Nanobody variants against human Toll-like receptor 5

A glutamate in a loop, flanked by a proline and an aspartate, is the most distinctive residue of this site on human Toll-like receptor 5 (TLR5). The binder is a nanobody of 122 residues. The structures here are predicted, and every verdict on binding is computed from them rather than measured.

Target sequence: YKYDAYLCFSSKDFTWVQNALLKHLDTQYSDQNRFNLCFEERDFVPGENRIANIQDAIWNSRKIVCLVSRHFLRDGWCLEAFSYAQGRCLSDLNSALIMVVVGSLSQYQLMKHQSIRGFVQKQQYLRWPEDLQDVGWFLHKLSQQI

Starting nanobody: EVQLVESGGGLVQPGGSLRLSCAASGFTFSWYYMGWFRQAPGQEREFVALISNNGGNTMYSDSAKGRFTISRDNAKNTVYLQMNSLKPEDTGVYFCAAVEYAQDYEQEYDYWGQGTQVTVSS

Predicted structure:
Amino acid sequence: YKYDAYLCFSSKDFTWVQNALLKHLDTQYSDQNRFNLCFEERDFVPGENRIANIQDAIWNSRKIVCLVSRHFLRDGWCLEAFSYAQGRCLSDLNSALIMVVVGSLSQYQLMKHQSIRGFVQKQQYLRWPEDLQDVGWFLHKLSQQI
Amino acid sequence: EVQLVESGGGLVQPGGSLRLSCAASGFTFSWYYMGWFRQAPGQEREFVALISNNGGNTMYSDSAKGRFTISRDNAKNTVYLQMNSLKPEDTGVYFCAAVEYAQDYEQEYDYWGQGTQVTVSS
């Protein structure tokens, strides 16, 4: 695989993703970091079809990390990427697709979205911690799943 | 338009108490972490306390622990700071702040209030 993980998130969440995840995980942000990550704002080919870029990122990445926020759930491209990643991982969804819930989203609110419903019903997701003292532990846990 | 309006500041003697309030409008309050910061003259703004969106988790600076209590009422769109055992070093302008996606207490916040003055002197 070209990448350890493709980070799928809404562009409206980019500043949060950069400060919370990329600065701590991505080798291009620091050579002290562990993973060669892929994300749209840096790694997509300008002028190429956006669907083609998403599909290439999913197929060229060992893991797919979907950062599910309110913005993600209102972004048709993010939901399509989630559905496409599930199609790639039909035999073992737990080994390739990692769902992370970010923000104040209840299980009831998540269940309203067909694309993610299977993951939500089985509680196959991580939740960004409400207690910020747990952020370091969360990043370690996420790193173990990647 | 988003507004955060602090109130409850004033002059108090050492050992006294004050309760600060911050009334929020223009956004969905229950989605946001709320924090209190303070700034003394000639100093950088410093973290005081943070409360999670549902109120289940709180964080305090070392100077606030044991003396201050942050709380919120999501029905009234208001966050509070109960300050007890006040000391002269607590003097400063107290600001409330709001952030939807919290990662650290020393992050950029989405919205800030104008501040309320707290003065602790004999």

Numbering runs sequentially along each chain and follows no antibody scheme. At the start, that glutamate, target Glu130, hydrogen bonds with Ser52, Asn54 and Asn57 of the binder's CDR2 loop and, through its backbone, with Tyr33 of CDR1. Binder Trp31 rests against target Arg70. In CDR3, Tyr101 lies among target Trp16, Ser69, His71, Val102 and Gly103, Ala102 meets target Trp128 and Leu132, and Gln103 lies against target Asn19 and Ala20. Each round edits the incumbent, the best design so far.

Round 1 puts leucine in place of Ala102, which, per the model, probably lowers affinity. The alanine touches target Leu132 while its backbone hydrogen bonds to target Trp128. With leucine the binder cannot be placed reliably, so crowding at this spot is only an inference. The starting design remains the incumbent.

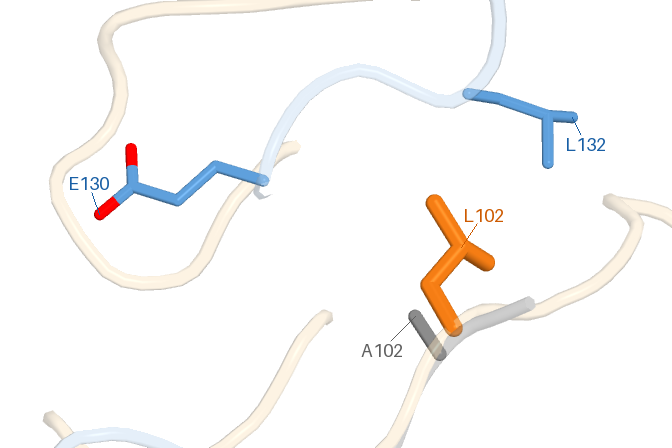
Leucine (orange) in place of binder Ala102 (gray), with target Glu130 and Leu132 in blue. Each close-up shows one of several predicted models, with close polar atoms joined by dashes; only those that persist from model to model count as bonds in the text.

Round 2 tries arginine in place of Asn57, and the predicted interaction is neither stronger nor weaker than the incumbent's. Arginine still lies against target Glu130 and Asp131 and forms a salt bridge with the latter, but binder positions 54 and 57 lose their hydrogen bonds to Glu130. Gain and loss may cancel, and the edit is dropped.

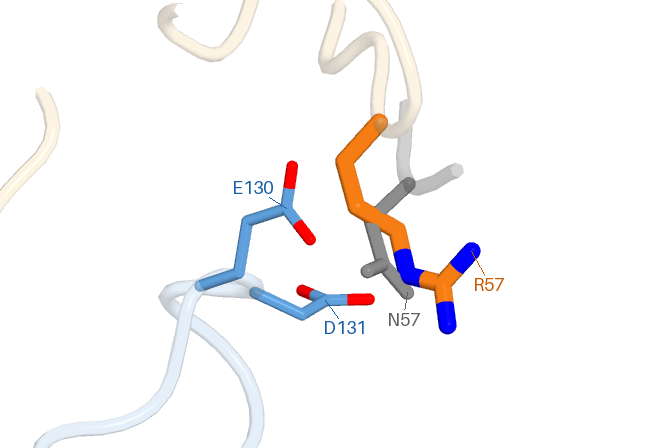
Arginine in place of binder Asn57, with target Glu130 and Asp131.

Round 3 puts serine in place of Asn57, and predicted binding moves sharply upward. Serine lets go of target Glu130 and hydrogen bonds to neighbouring Asp131. Elsewhere, binder Tyr33 gains contact with target Leu132, and binder Gln103 with target Trp16. Since arginine also reaches the aspartate without benefit, the advantage may lie in a short side chain that lets the binder settle closer. This variant becomes the incumbent.

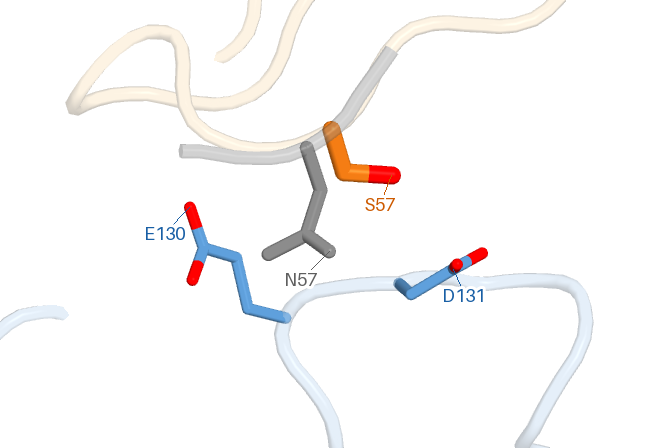
Serine in place of binder Asn57, with target Glu130 and Asp131.

Round 4 has tryptophan in place of Gln103, and the computed call is no real difference. The large ring covers the same helical patch as glutamine, target Trp16, Asn19 and Ala20. Binder Tyr33 leaves target Leu132, the backbone of binder Tyr101 loses its hydrogen bond to target Trp16, and the incumbent's salt bridge from binder Glu100 to target Arg70 disappears. The broader ring surface may offset these losses. Glutamine stays.

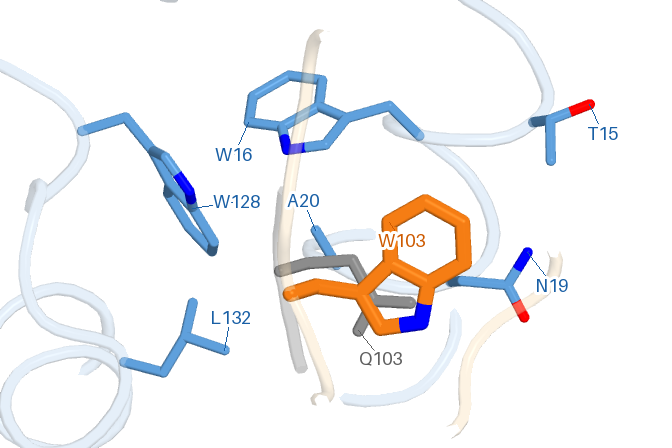
Tryptophan in place of binder Gln103, with target Thr15, Trp16, Asn19, Ala20, Trp128 and Leu132.

After round 5 puts leucine in place of Gln103, the binder is expected to bind far more loosely. Leucine keeps target Asn19 and Ala20 but trades Trp16 for Trp128, while binder Tyr101 slips off target Ser69 and His71. A branched aliphatic group may fit this patch less well than a flat amide or ring, shifting CDR3. The incumbent stands.

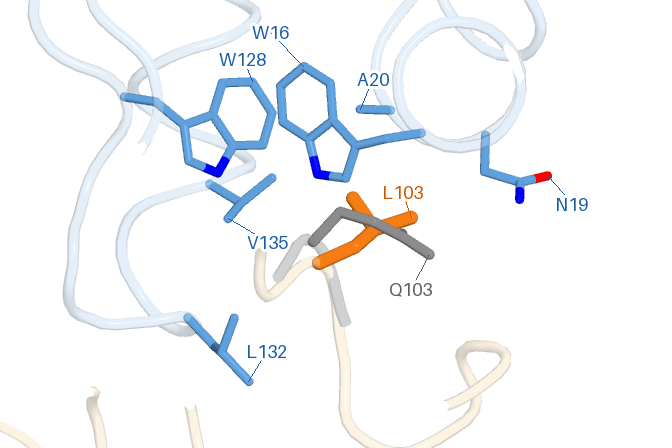
Leucine in place of binder Gln103, with target Trp16, Asn19, Ala20, Trp128, Leu132 and Val135.

Round 6 tries glutamine in place of Glu100, which the model suggests greatly lowers affinity. This CDR3 glutamate forms the salt bridge with target Arg70, and glutamine keeps its shape without its charge. The variant yields no trustworthy arrangement of the complex, so its contacts cannot be read, but the missing charge is a plausible cause. Glutamate is retained.

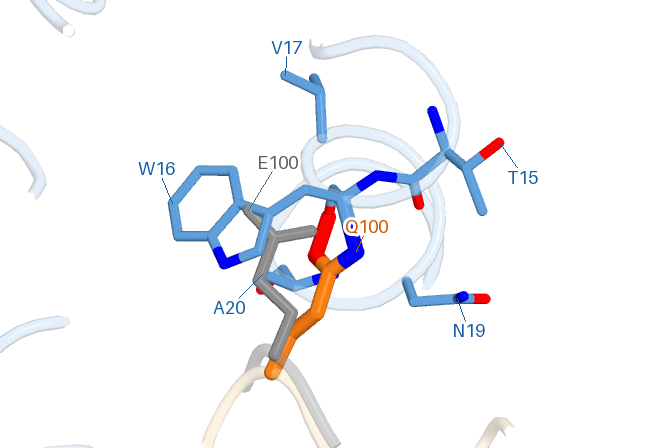
Glutamine in place of binder Glu100, with the old binder laid onto the new pose and target Thr15, Trp16, Val17, Asn19 and Ala20 drawn.

Round 7 puts histidine in place of Gln103, making the predicted interaction stronger than the incumbent's. Histidine touches target Trp16, Asn19 and Ala20 just as glutamine does, while binder Tyr101 loses its backbone hydrogen bond to target Trp16 and its contact with target His71. The contacts alone do not explain the gain. A compact, polar ring may suit this partly aromatic, partly polar patch better than leucine or bulky tryptophan. His103 is carried forward.

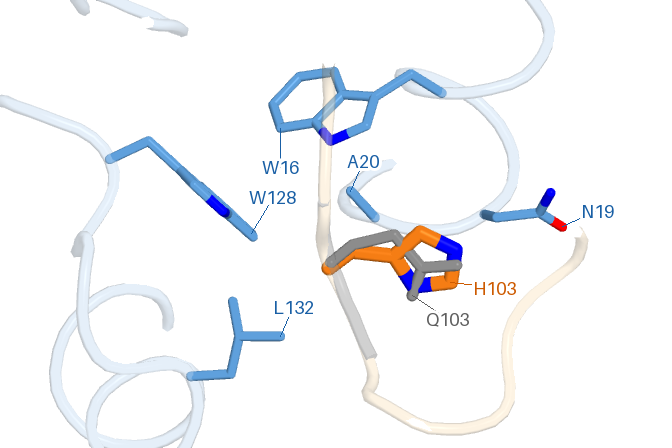
Histidine in place of binder Gln103, with target Trp16, Asn19, Ala20, Trp128 and Leu132.

Round 8 has alanine in place of Tyr105, and the direction of predicted binding is slightly upward. Either residue at this CDR3 position only grazes target Leu132, so the ring seems dispensable, though the contacts offer no reason for the small gain. Ala105 joins the incumbent.

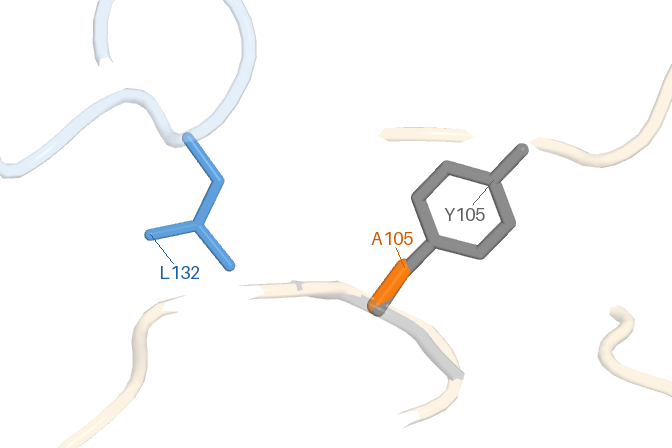
Alanine in place of binder Tyr105, with target Leu132.

Round 9 combines aspartate in place of Glu100 with phenylalanine in place of Ala105, and the computed call is far worse. Aspartate keeps the salt bridge to target Arg70, touches target Gly103 and hydrogen bonds to the backbone of target Ser104. Phenylalanine finds no lasting partner. Binder Trp31 gains target Ser104 and Gln109, but target Glu130 loses its packing with binder Tyr33 and Ser52 and its hydrogen bond to the serine. The shorter acid may draw the binder away from that glutamate, although neither edit can be blamed alone. Both are dropped.

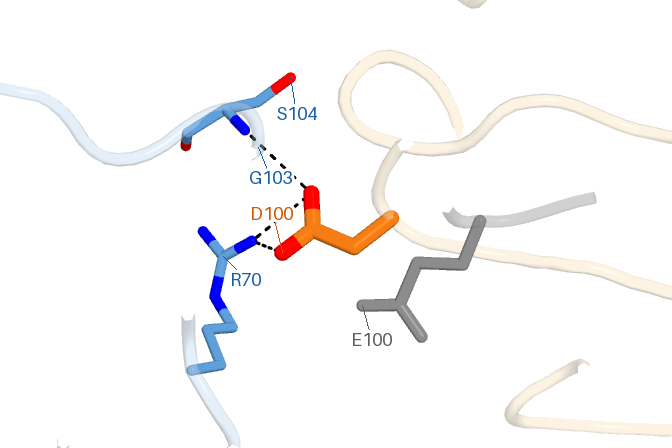
Aspartate in place of binder Glu100, with target Arg70, Gly103 and Ser104.

After round 10 puts threonine in place of Asn53 and alanine in place of Asn54, the binder is predicted to bind much as before. In CDR2, threonine settles against target Ser104, which the asparagine only brushes, while alanine gives up what is by now a faint contact with target Glu130. These small changes may balance or may simply matter little. Neither is kept.

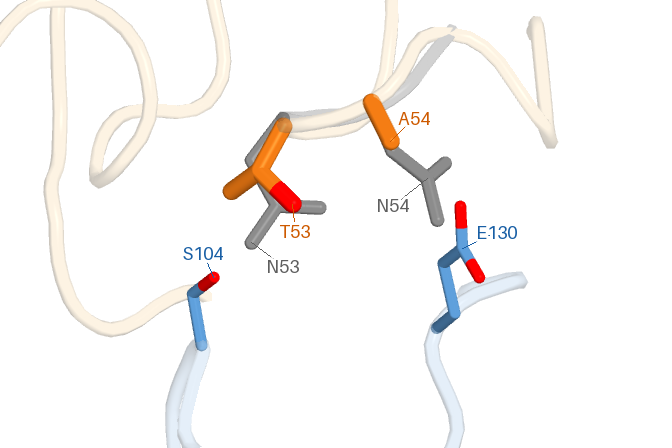
Threonine in place of binder Asn53 and alanine in place of binder Asn54, with target Ser104 and Glu130.

Round 11 pairs serine in place of Asn54 with leucine in place of Met59, which, per the model, probably raises affinity slightly. Serine turns the faint contact with target Glu130 into a hydrogen bond, though the backbone of binder Gly56 loses its own bond to that residue. Methionine lies against target Leu132 and Gln133, whereas leucine reaches only Gln133. A hydroxyl is a natural partner for a carboxylate, but the edits are not tested apart, so they share the credit. Both enter the incumbent.

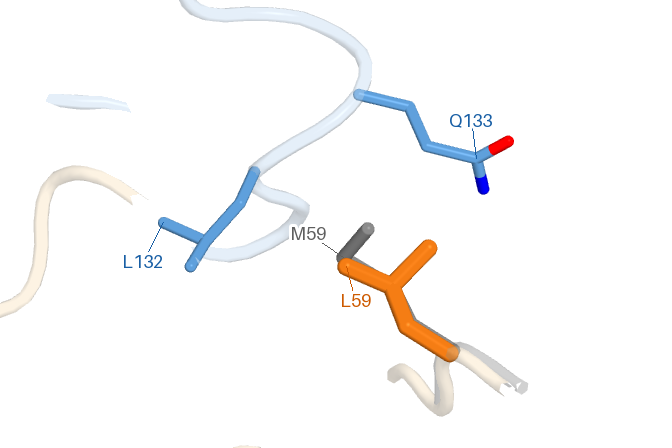
Leucine in place of binder Met59, with target Leu132 and Gln133.

Round 12 puts lysine in place of Tyr33 and tyrosine in place of Leu59, making the modelled interaction far weaker than the incumbent's. Binder Tyr33 lies against target Glu130 and Leu132 and hydrogen bonds to the glutamate's backbone. Lysine, despite its complementary charge, hardly reaches the glutamate. The new tyrosine hydrogen bonds to target Asp131 and to the backbone on either side of it, yet binder Leu50, Ser54 and Ser57 each lose a contact with this stretch. Removing the ring at position 33 is a plausible cause, though the paired edit leaves that unproven. The incumbent is unchanged.

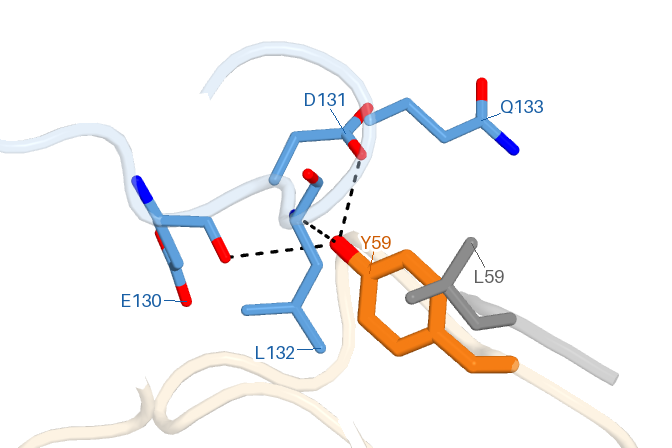
Tyrosine in place of binder Leu59, with target Glu130, Asp131, Leu132 and Gln133.

Round 13 tries asparagine in place of Tyr101 and methionine in place of Ala102, and predicted binding moves steeply downward. Asparagine keeps target Trp16 and Val102 and adds a hydrogen bond to target Asp13, but gives up target Ser69, Gly103 and a bond to the Arg70 backbone. Methionine retains target Trp128 and Leu132 but lacks the backbone hydrogen bond that the incumbent's alanine makes to target Trp16. Lost aromatic surface, added bulk at position 102, or both may be responsible. Neither edit is carried forward.

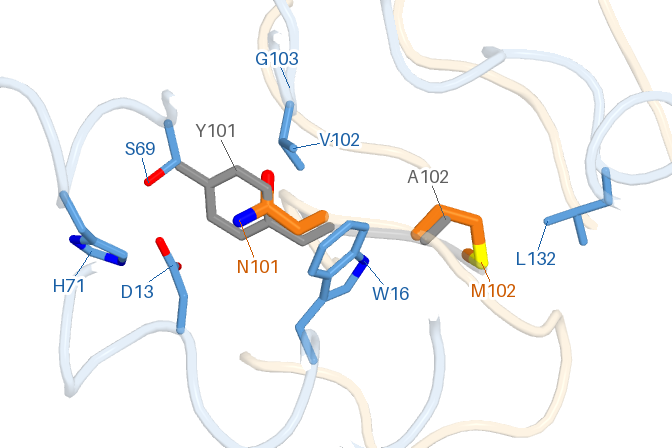
Asparagine in place of binder Tyr101 and methionine in place of binder Ala102, with target Asp13, Trp16, Ser69, His71, Val102, Gly103 and Leu132.

Round 14 has arginine in place of Gly55, and the computed call is essentially no difference. Glycine only skims target Glu130, whereas arginine rests against it and makes a backbone hydrogen bond, with no salt bridge. Binder Ser54 now bonds to that glutamate through its backbone instead of its side chain. The network appears to rearrange without net benefit, and glycine stays.

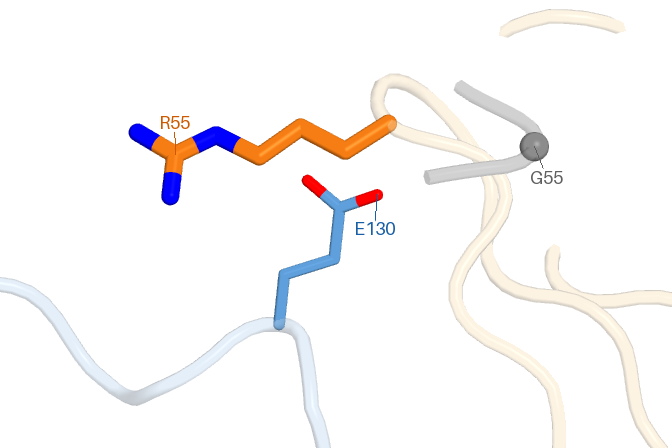
Arginine in place of binder Gly55, with the old binder laid onto the new pose and target Glu130 drawn.

The best design of the series is the incumbent from round 11. It carries serine in place of both Asn54 and Asn57, leucine in place of Met59, histidine in place of Gln103 and alanine in place of Tyr105. Its interface is modelled with confidence, and its predicted binding is far better than that of the start.

Final nanobody: EVQLVESGGGLVQPGGSLRLSCAASGFTFSWYYMGWFRQAPGQEREFVALISNSGGSTLYSDSAKGRFTISRDNAKNTVYLQMNSLKPEDTGVYFCAAVEYAHDAEQEYDYWGQGTQVTVSS

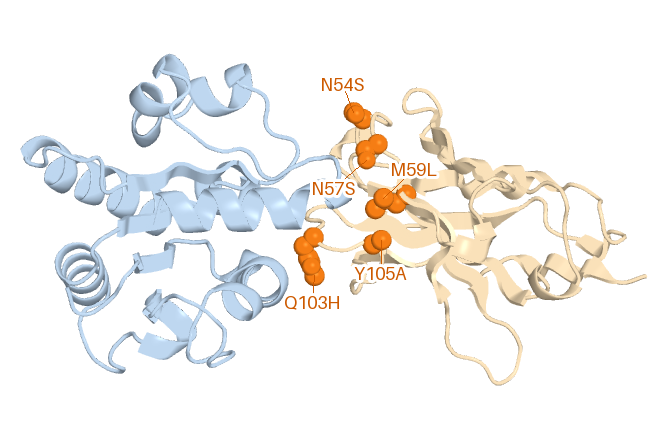
The whole final complex, with the target pale blue, the binder pale orange and the side chains that differ from the start as orange spheres.

Along the target's stretch from Glu130 to Gln133, the predictions favor small hydrogen-bonding side chains backed by an aromatic ring. Binder Ser52 and Ser54 engage target Glu130, and binder Ser57, the largest gain from a single edit, engages target Asp131. Binder Tyr33 and Leu50 cover target Leu132, and binder Leu59 meets target Gln133. Positive charge brings no predicted reward in the variants tried here, acidic as the surface is: arginine at 55 or 57 changes little, and the pair that includes lysine at 33 fares far worse.

In CDR3, the predictions favor glutamate at 100 opposite target Arg70, with Trp31 of CDR1 resting on the same arginine. They also favor tyrosine at 101 spanning target Trp16, Ser69, Val102 and Gly103, a small alanine at 102 with its backbone bonded to target Trp16 and Trp128, and histidine at 103 against target Trp16, Asn19 and Ala20. Alanine is enough at 105. They argue against glutamine at 100 and leucine at 102 or 103 and, less certainly because those edits come in pairs, against shortening the acid at 100 or removing the tyrosine at 33 or 101.